Biochemist: The target is an FeS assembly SUF system protein from Desulfurococcales, possibly just one domain of it, and the design is a 94-residue minibinder.

Target sequence: MVNEEEVKRKIIAILETIVDPEIGIDVYNLGMIYGIEVIDEKHVKIKMTLTTPICPLANVIPMMIVEELKSKLGIEADIELVYDPPWTPEMMTEKGRRIFKERYGYDLVEAYKSMYGSRTSSE

Starting binder sequence: RRLRSRPELYDLYTELAEGREEVLKNIPESLRHRAERGFEEIWAQLGIVFEEREISDEILRRIKRALREAEELGEYAEAYAEAARRIIRFLEGQ

The predicted pose of the binder on its target:
Amino acid sequence: MVNEEEVKRKIIAILETIVDPEIGIDVYNLGMIYGIEVIDEKHVKIKMTLTTPICPLANVIPMMIVEELKSKLGIEADIELVYDPPWTPEMMTEKGRRIFKERYGYDLVEAYKSMYGSRTSSE
Amino acid sequence: RRLRSRPELYDLYTELAEGREEVLKNIPESLRHRAERGFEEIWAQLGIVFEEREISDEILRRIKRALREAEELGEYAEAYAEAARRIIRFLEGQ
Repeated sequence: MVNEEEVKRKIIAILETIVDPEIGIDVYNLGMIYGIEVIDEKHVKIKMTLTTPICPLANVIPMMIVEELKSKLGIEADIELVYDPPWTPEMMTEKGRRIFKERYGYDLVEAYKSMYGSRTSSE
Repeated sequence: RRLRSRPELYDLYTELAEGREEVLKNIPESLRHRAERGFEEIWAQLGIVFEEREISDEILRRIKRALREAEELGEYAEAYAEAARRIIRFLEGQ
């Protein structure tokens, strides 16, 4: 009971230190983590996505997660990288949304809704 | 030469990405295509280093060439070029 929630809190703290280099915000507050399953105190499964499914660095973020959890917490992480559902800005936490606005000067969620709520056009 | 610390390179890579965002925010549209080609080259080479831990002379040469092209963009790319120089110094010290 307390053990599983404490393990998740420690994992989330580490994830908050791993920044998506394309956006400059950590993978947890970007909403890239779809789930954390605690198998036991030393083994977890993490389901996650990337903000872009095709890039030369697709493996780097999962690799950094595995290395940091092992080195900092002694936890073996099994990463399941998925692309369904695809990531959208609406998946950001409230904190991620605030960090984005502070860093870039506009609200990405509002911009995304405006773009996909208006007509798209090759015009 | 071999990469000894992925976390250190990742921190430097994050600085480079921040510099890239500053370039894209400020650069005239006419120069954007040139800047993006340089970003893609450095990122591709760093991806190889991350995955293979090998730091070849060819990797360094390509990063240095992309850095020189970024320097030709002038003031728009100052932070990016400095981040790239830090990466080159780090890789050369491995």

What does the site look like?

Structural biologist: The target offers a loop from Ile18 to Gly24 that mixes nonpolar and acidic residues. Leu57, in another loop, and the helical Val60, Ile61, Met63 and Met64 add hydrophobic surface, while Thr17, Glu67, Glu68 and Tyr104 supply polar groups. Every structure and every shift in binding we discuss is a computed prediction, with no measurement to back it.

Biochemist: The first mutant is R6P, in the binder's first helix. What does Arg6 touch, and what happens?

Structural biologist: The starting design cannot be placed reliably on the target, so its contacts are unknown. The mutant underperforms in silico, and its placement is also uncertain. Proline lacks a backbone NH and may disturb the helix.

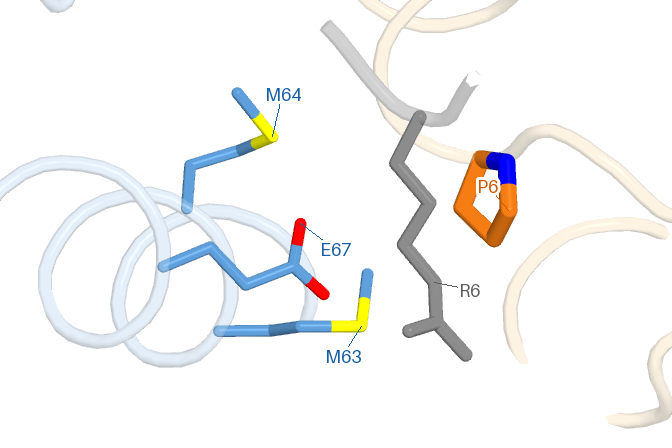
R6P near target Met63, Met64 and Glu67, with the old side chain in gray, the new one in orange and target residues in blue. Throughout, dashed lines are the polar contacts of just the one model drawn; the text follows the consensus of the predictions, so the two can differ.

Biochemist: What about Y10K, a turn along that helix?

Structural biologist: Tyr10 has no assignable partners in the starting binder either. Lysine is predicted to impair binding and leaves the pose unresolved. Trading an aromatic ring for a charge may suit this partly hydrophobic site poorly.

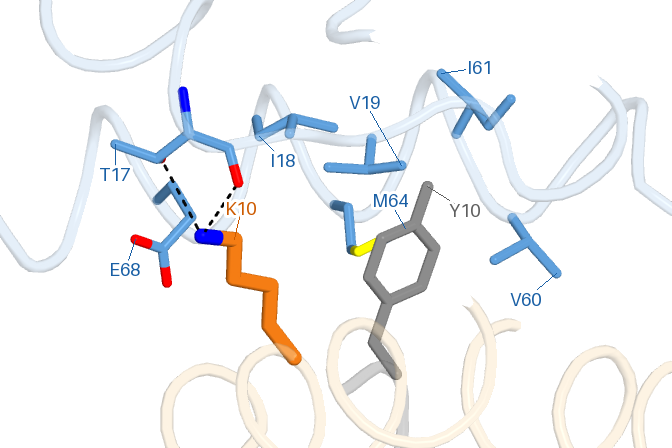
Y10K with target Ile18, Val19, Val60, Ile61 and Met64.

Biochemist: And Y10M, which puts a nonpolar chain there?

Structural biologist: It too underperforms the start in silico. There are no dependable contacts to read, but hydrophobicity alone seems insufficient to replace tyrosine.

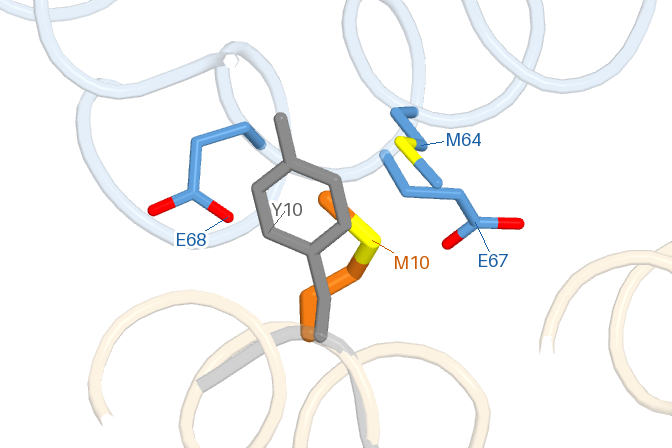
Y10M near target Met64, Glu67 and Glu68, with the old binder laid onto the new pose.

Biochemist: How does Y10V fare?

Structural biologist: Predicted binding is again impaired, with no trustworthy pose. Valine is short, beta-branched and less comfortable in a helix, any of which could matter.

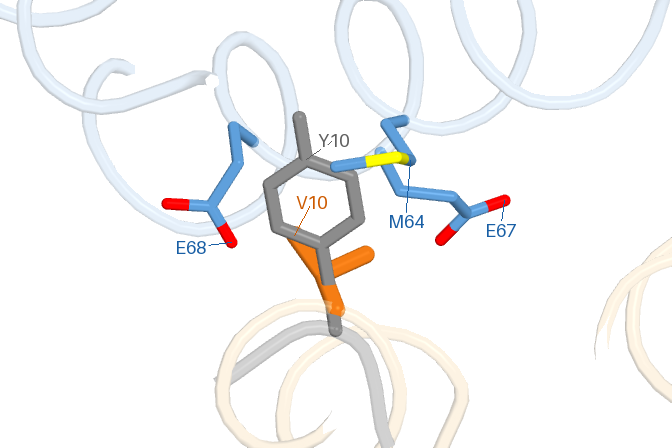
Y10V beside target Met64, Glu67 and Glu68, with the old binder superposed on the new pose.

Biochemist: What does Y13K do at the helix's next tyrosine?

Structural biologist: The partners of binder Tyr13 are likewise unknown at this stage. The mutant underperforms in silico, and its uncertain pose offers no explanation. The starting sequence remains the working design, the one each new swap is made in and compared with.

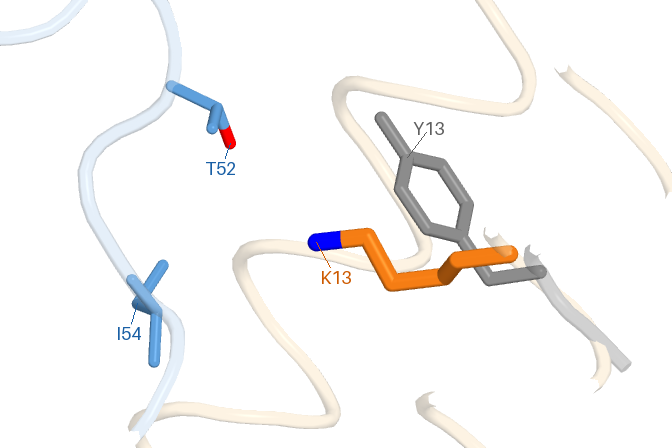
Y13K near target Thr52 and Ile54, with the old binder overlaid on the new pose.

Biochemist: E21R reverses a charge farther along the first helix. What follows?

Structural biologist: I cannot assign contacts to binder Glu21. The swap is predicted to improve binding, and the complex now has a credible pose, with Arg21 resting against target Tyr104. Replacing an acid with a base probably suits the acidic target loop nearby. E21R joins the working design.

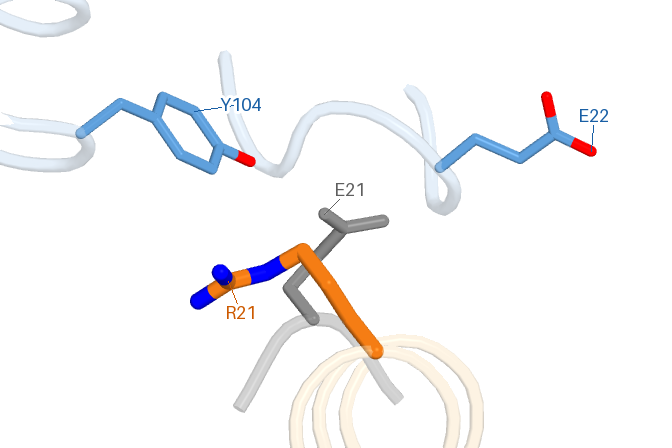
E21R with target Glu22 and Tyr104.

Biochemist: In that background, what about Y10F?

Structural biologist: Binder Tyr10 now lies against target Ile18, Val19, Pro21, Val60 and Met64, and hydrogen-bonds to the Val19 backbone. Phenylalanine underperforms in silico. It retains Pro21, Val60 and Met64 but loses Ile18 and Val19, hydrogen bond included, while binder Glu51 loses its packing against target Asn59 and Met63. The hydroxyl appears to tie the ring to the loop, and none of the other replacements offers that pairing of ring and hydroxyl either.

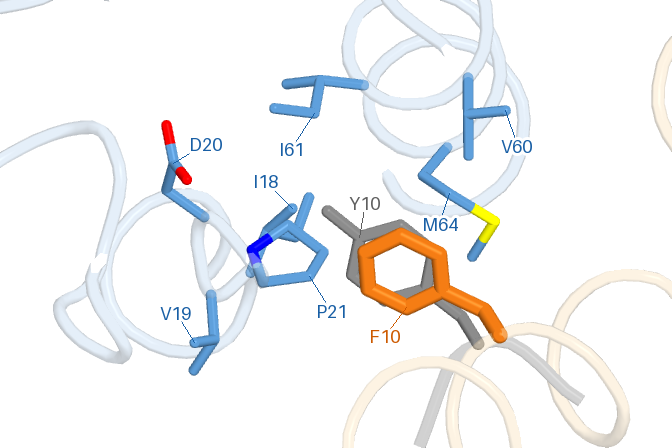
Y10F among target Ile18, Val19, Pro21, Val60 and Met64.

Biochemist: What happens with E51L, in the binder's second helix?

Structural biologist: Glu51 hydrogen-bonds to target Asn59 and leans on both Asn59 and Met63. Leucine is predicted to impair binding. It only grazes those two residues, so it probably gives up a polar interaction without useful packing in return.

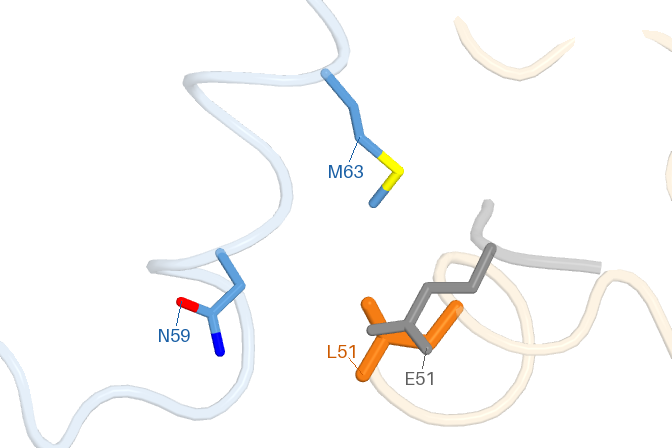
E51L beside target Asn59 and Met63.

Biochemist: And P7R, early in the first helix?

Structural biologist: Binder Pro7 sits against target Met64 and Glu68. This mutant outperforms the working design in silico and is carried forward. Arg7 keeps the Met64 contact, forms a salt bridge with Glu68 and hydrogen-bonds to the backbone of target Thr17. Those links plausibly outweigh a loss elsewhere, as binder Glu51 lets go of target Asn59.

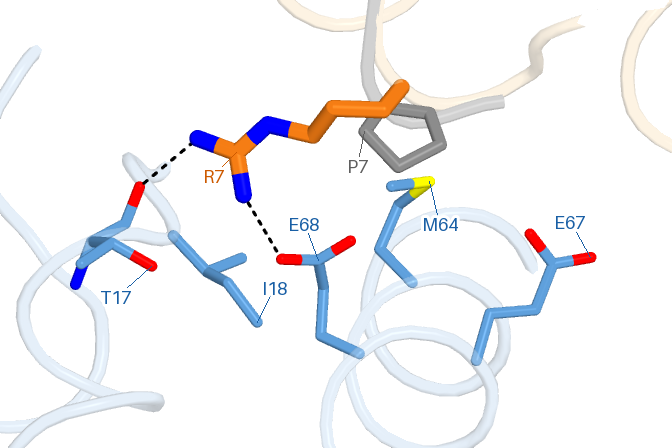
P7R with target Thr17, Met64 and Glu68.

Biochemist: W43D exchanges a big aromatic residue in the second helix for a small acid. How does it do?

Structural biologist: Binder Trp43 presses against target Glu22 and Leu57. The swap is predicted to improve binding by a large margin. Asp43 merely brushes Leu57, but binder Arg20 gains a salt bridge to Glu22. Target Arg103 loses its salt bridge with binder Glu18, and also its close approach to the like-charged binder Arg21. My inference is that the bulky ring obstructed a better arrangement around Glu22, though the effects of size and charge are not separated. The working design now carries E21R, P7R and W43D.

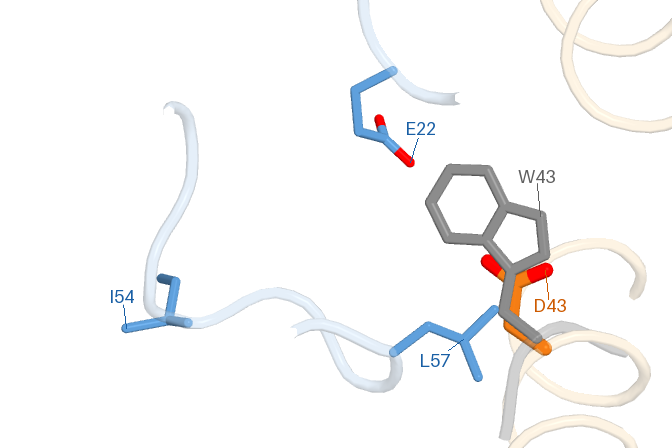
W43D near target Glu22, Ile54 and Leu57.

Biochemist: What does F50W do, on the same helix?

Structural biologist: Binder Phe50 contacts target Val60. Tryptophan underperforms in silico, even though it reaches target Leu57 as well as Val60. The contacts do not account for that, though the larger ring may fit awkwardly.

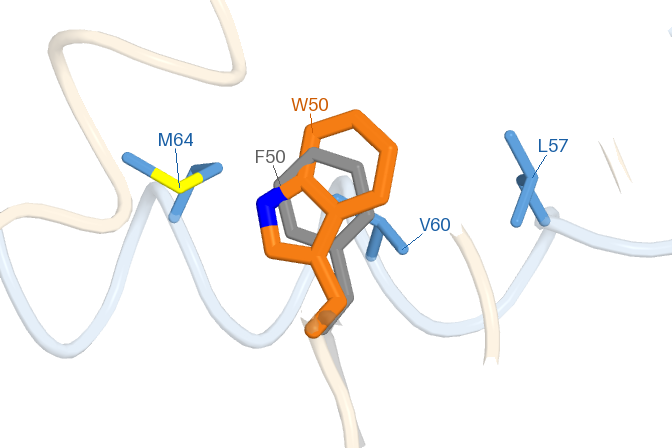
F50W with target Leu57, Val60 and Met64.

Biochemist: How about R21V?

Structural biologist: In the working design, Arg21 hydrogen-bonds to target Tyr104 and to the backbone of target Pro21 and Glu22. Valine is predicted to impair binding. It makes no lasting target contact, although binder Glu18 regains its salt bridge with target Arg103. Valine presumably lacks both the reach and the hydrogen-bond donors for this spot.

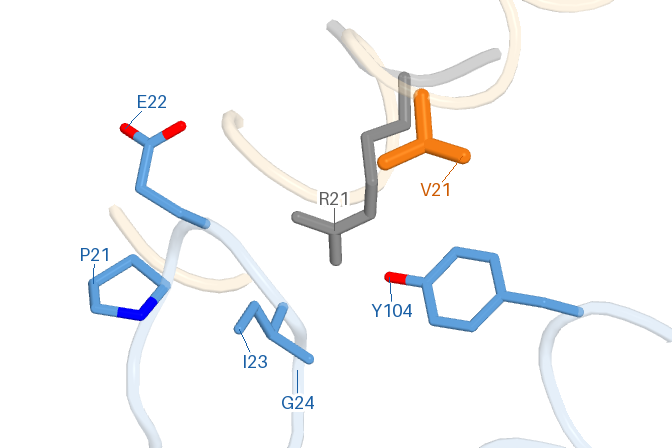
R21V near target Pro21, Glu22 and Tyr104.

Biochemist: G47S adds a side chain in the second helix. What is the effect?

Structural biologist: Binder Gly47 has only glancing contact with target Leu57. With serine, predicted binding is about the same, so glycine stays. Ser47 hydrogen-bonds to the backbone of target Pro56, and both it and binder Phe50 settle against Leu57. Those additions bring no evident net benefit.

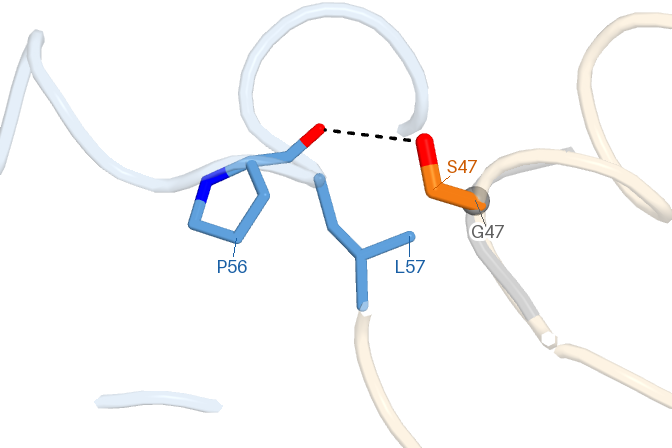
G47S beside target Pro56 and Leu57.

Biochemist: And R7L?

Structural biologist: Binder Arg7 lies along target Met64 and Glu68, with its salt bridge to Glu68 and its hydrogen bond to the Thr17 backbone. The leucine mutant underperforms in silico. It preserves the packing but neither polar link, and binder Thr14 comes away from target Val19 and Pro21. Proline and leucine touch the same two residues, which suggests that arginine's advantage lies in its charged tip.

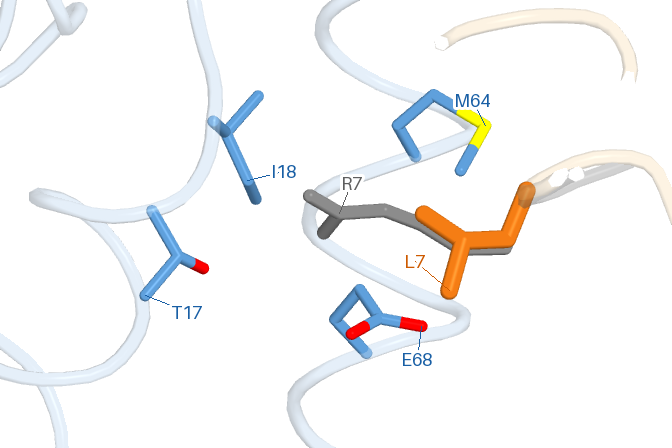
R7L with target Thr17, Met64 and Glu68.

Biochemist: What about G47A, adding just a methyl group?

Structural biologist: Again we start from a glycine that skims target Leu57. Alanine comes out roughly level in silico and is not kept. It nestles against target Pro56 and Leu57, and binder Asp43 also meets Leu57, but binder Arg21 ends up near the positive target Arg103. Taken with serine, this suggests that the position tolerates small residues without rewarding them.

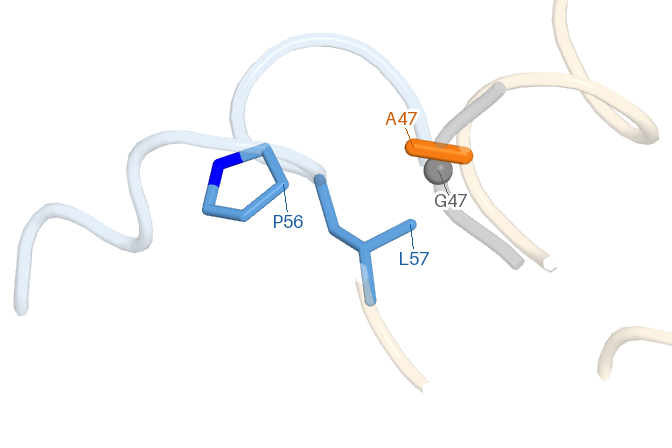
G47A next to target Pro56 and Leu57.

Biochemist: How does Y13W compare with the working design?

Structural biologist: Here binder Tyr13 rests on target Pro21 and Leu57. Tryptophan is predicted to impair binding. It keeps Leu57 and picks up target Val60, but both it and binder Thr14 lose Pro21. Target Arg103 also pairs with binder Glu18 and comes close to binder Arg21. Since lysine underperforms in silico too, tyrosine may have the shape that best spans Pro21 and Leu57.

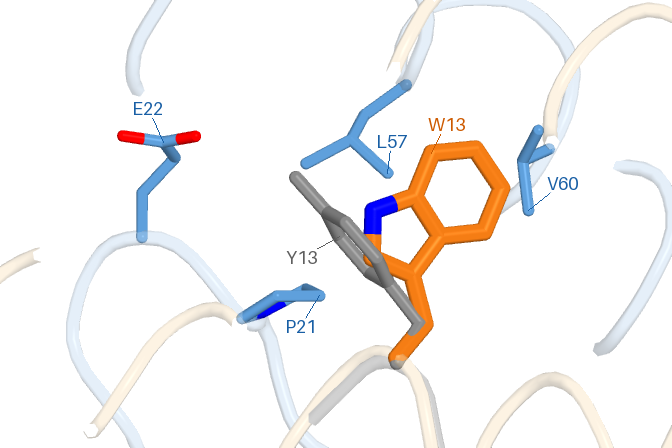
Y13W among target Pro21, Glu22, Leu57 and Val60.

Biochemist: What happens with E51F?

Structural biologist: By now binder Glu51 makes only slight contact with target Met63. Predicted binding is essentially unchanged, and glutamate is retained. Phe51 covers target Asn59, Val60 and Met63, and binder Asp43 gains contact with target Leu57, to no clear advantage. The earlier leucine replaces a glutamate that still bonds to Asn59, so the different backgrounds may explain the different outcomes.

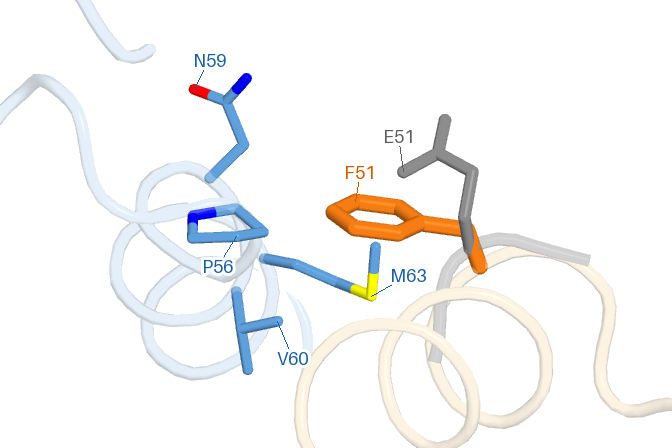
E51F with target Asn59, Val60 and Met63.

Biochemist: And R21T, a small polar replacement?

Structural biologist: It removes the arginine that bonds to target Tyr104 and the backbone at Pro21 and Glu22. In silico, the mutant underperforms. Thr21 finds no stable partner on the target and binder Thr14 loses Pro21, although the bridge from binder Glu18 to target Arg103 returns. Like valine, threonine is probably too short, despite its hydroxyl.

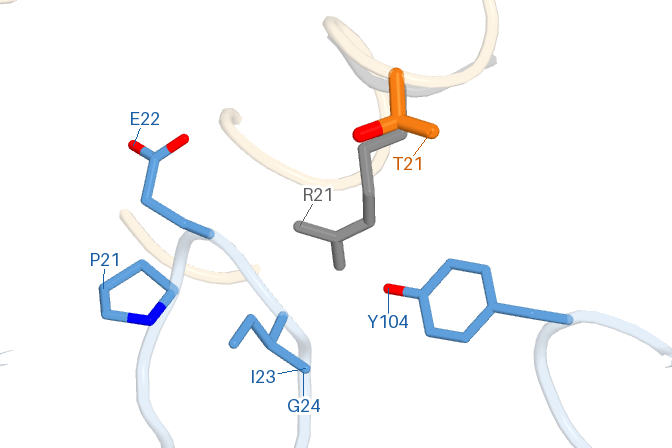
R21T near target Pro21, Glu22 and Tyr104.

Biochemist: E40K reverses a charge in the second helix. What does that do?

Structural biologist: Binder Glu40 has no persistent contact with the target. The mutant performs about equally in silico and is not adopted. Lys40 has no such contact either, probably the reason it matters little. Elsewhere, binder Phe50 reaches target Leu57, and binder Asp43 nears the like-charged target Glu22.

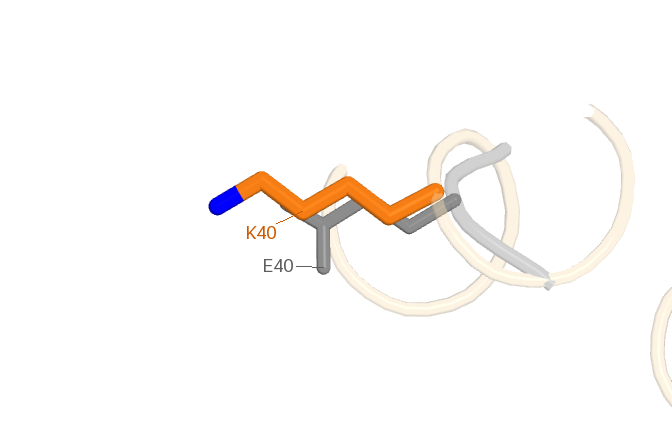
E40K, with no target residue close enough to be drawn.

Biochemist: Which design ranks highest overall?

Structural biologist: The one carrying P7R, E21R and W43D. It far outperforms the start in silico, and its interface is predicted with confidence.

Its sequence is: RRLRSRRELYDLYTELAEGRREVLKNIPESLRHRAERGFEEIDAQLGIVFEEREISDEILRRIKRALREAEELGEYAEAYAEAARRIIRFLEGQ

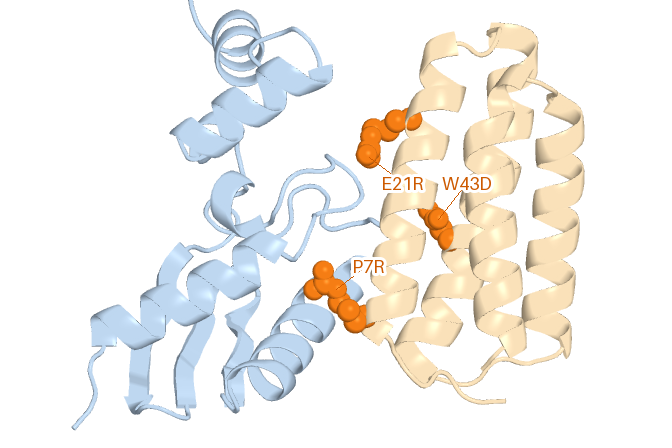
The whole final complex, with the target in pale blue, the binder in pale orange and the side chains changed by P7R, E21R and W43D as orange spheres.

Biochemist: So what does this target want from a binder?

Structural biologist: The predictions favor a first helix with a largely nonpolar center and arginines at both ends. Binder Tyr10 lies between the target's loop and its Val60, Ile61 and Met64, and seems to need both ring and hydroxyl. Binder Tyr13 spans target Pro21 and Leu57, while the binder's small Thr14 and Ala17 also fit around Pro21. From the second helix, Phe50 covers target Val60.

At one end, binder Arg7 pairs with target Glu68, and binder Arg6 and Arg53 with target Glu67. At the other, binder Arg20 pairs with target Glu22, and binder Arg21 donates hydrogen bonds to the target's loop backbone and Tyr104. The roles of binder positions 14, 17, 20 and 53 rest on modelled contacts alone, since no swap tests them.

Within the binder, the predictions argue against replacing either tyrosine, shortening Arg7 or Arg21, putting proline at 6, or placing tryptophan at 43 or 50. Added contacts at 47 and 51 earn no predicted gain. What they favor is a close aromatic fit beside the target's loop, little bulk at binder position 43, and long, positive side chains that reach the target's acids and backbone carbonyls.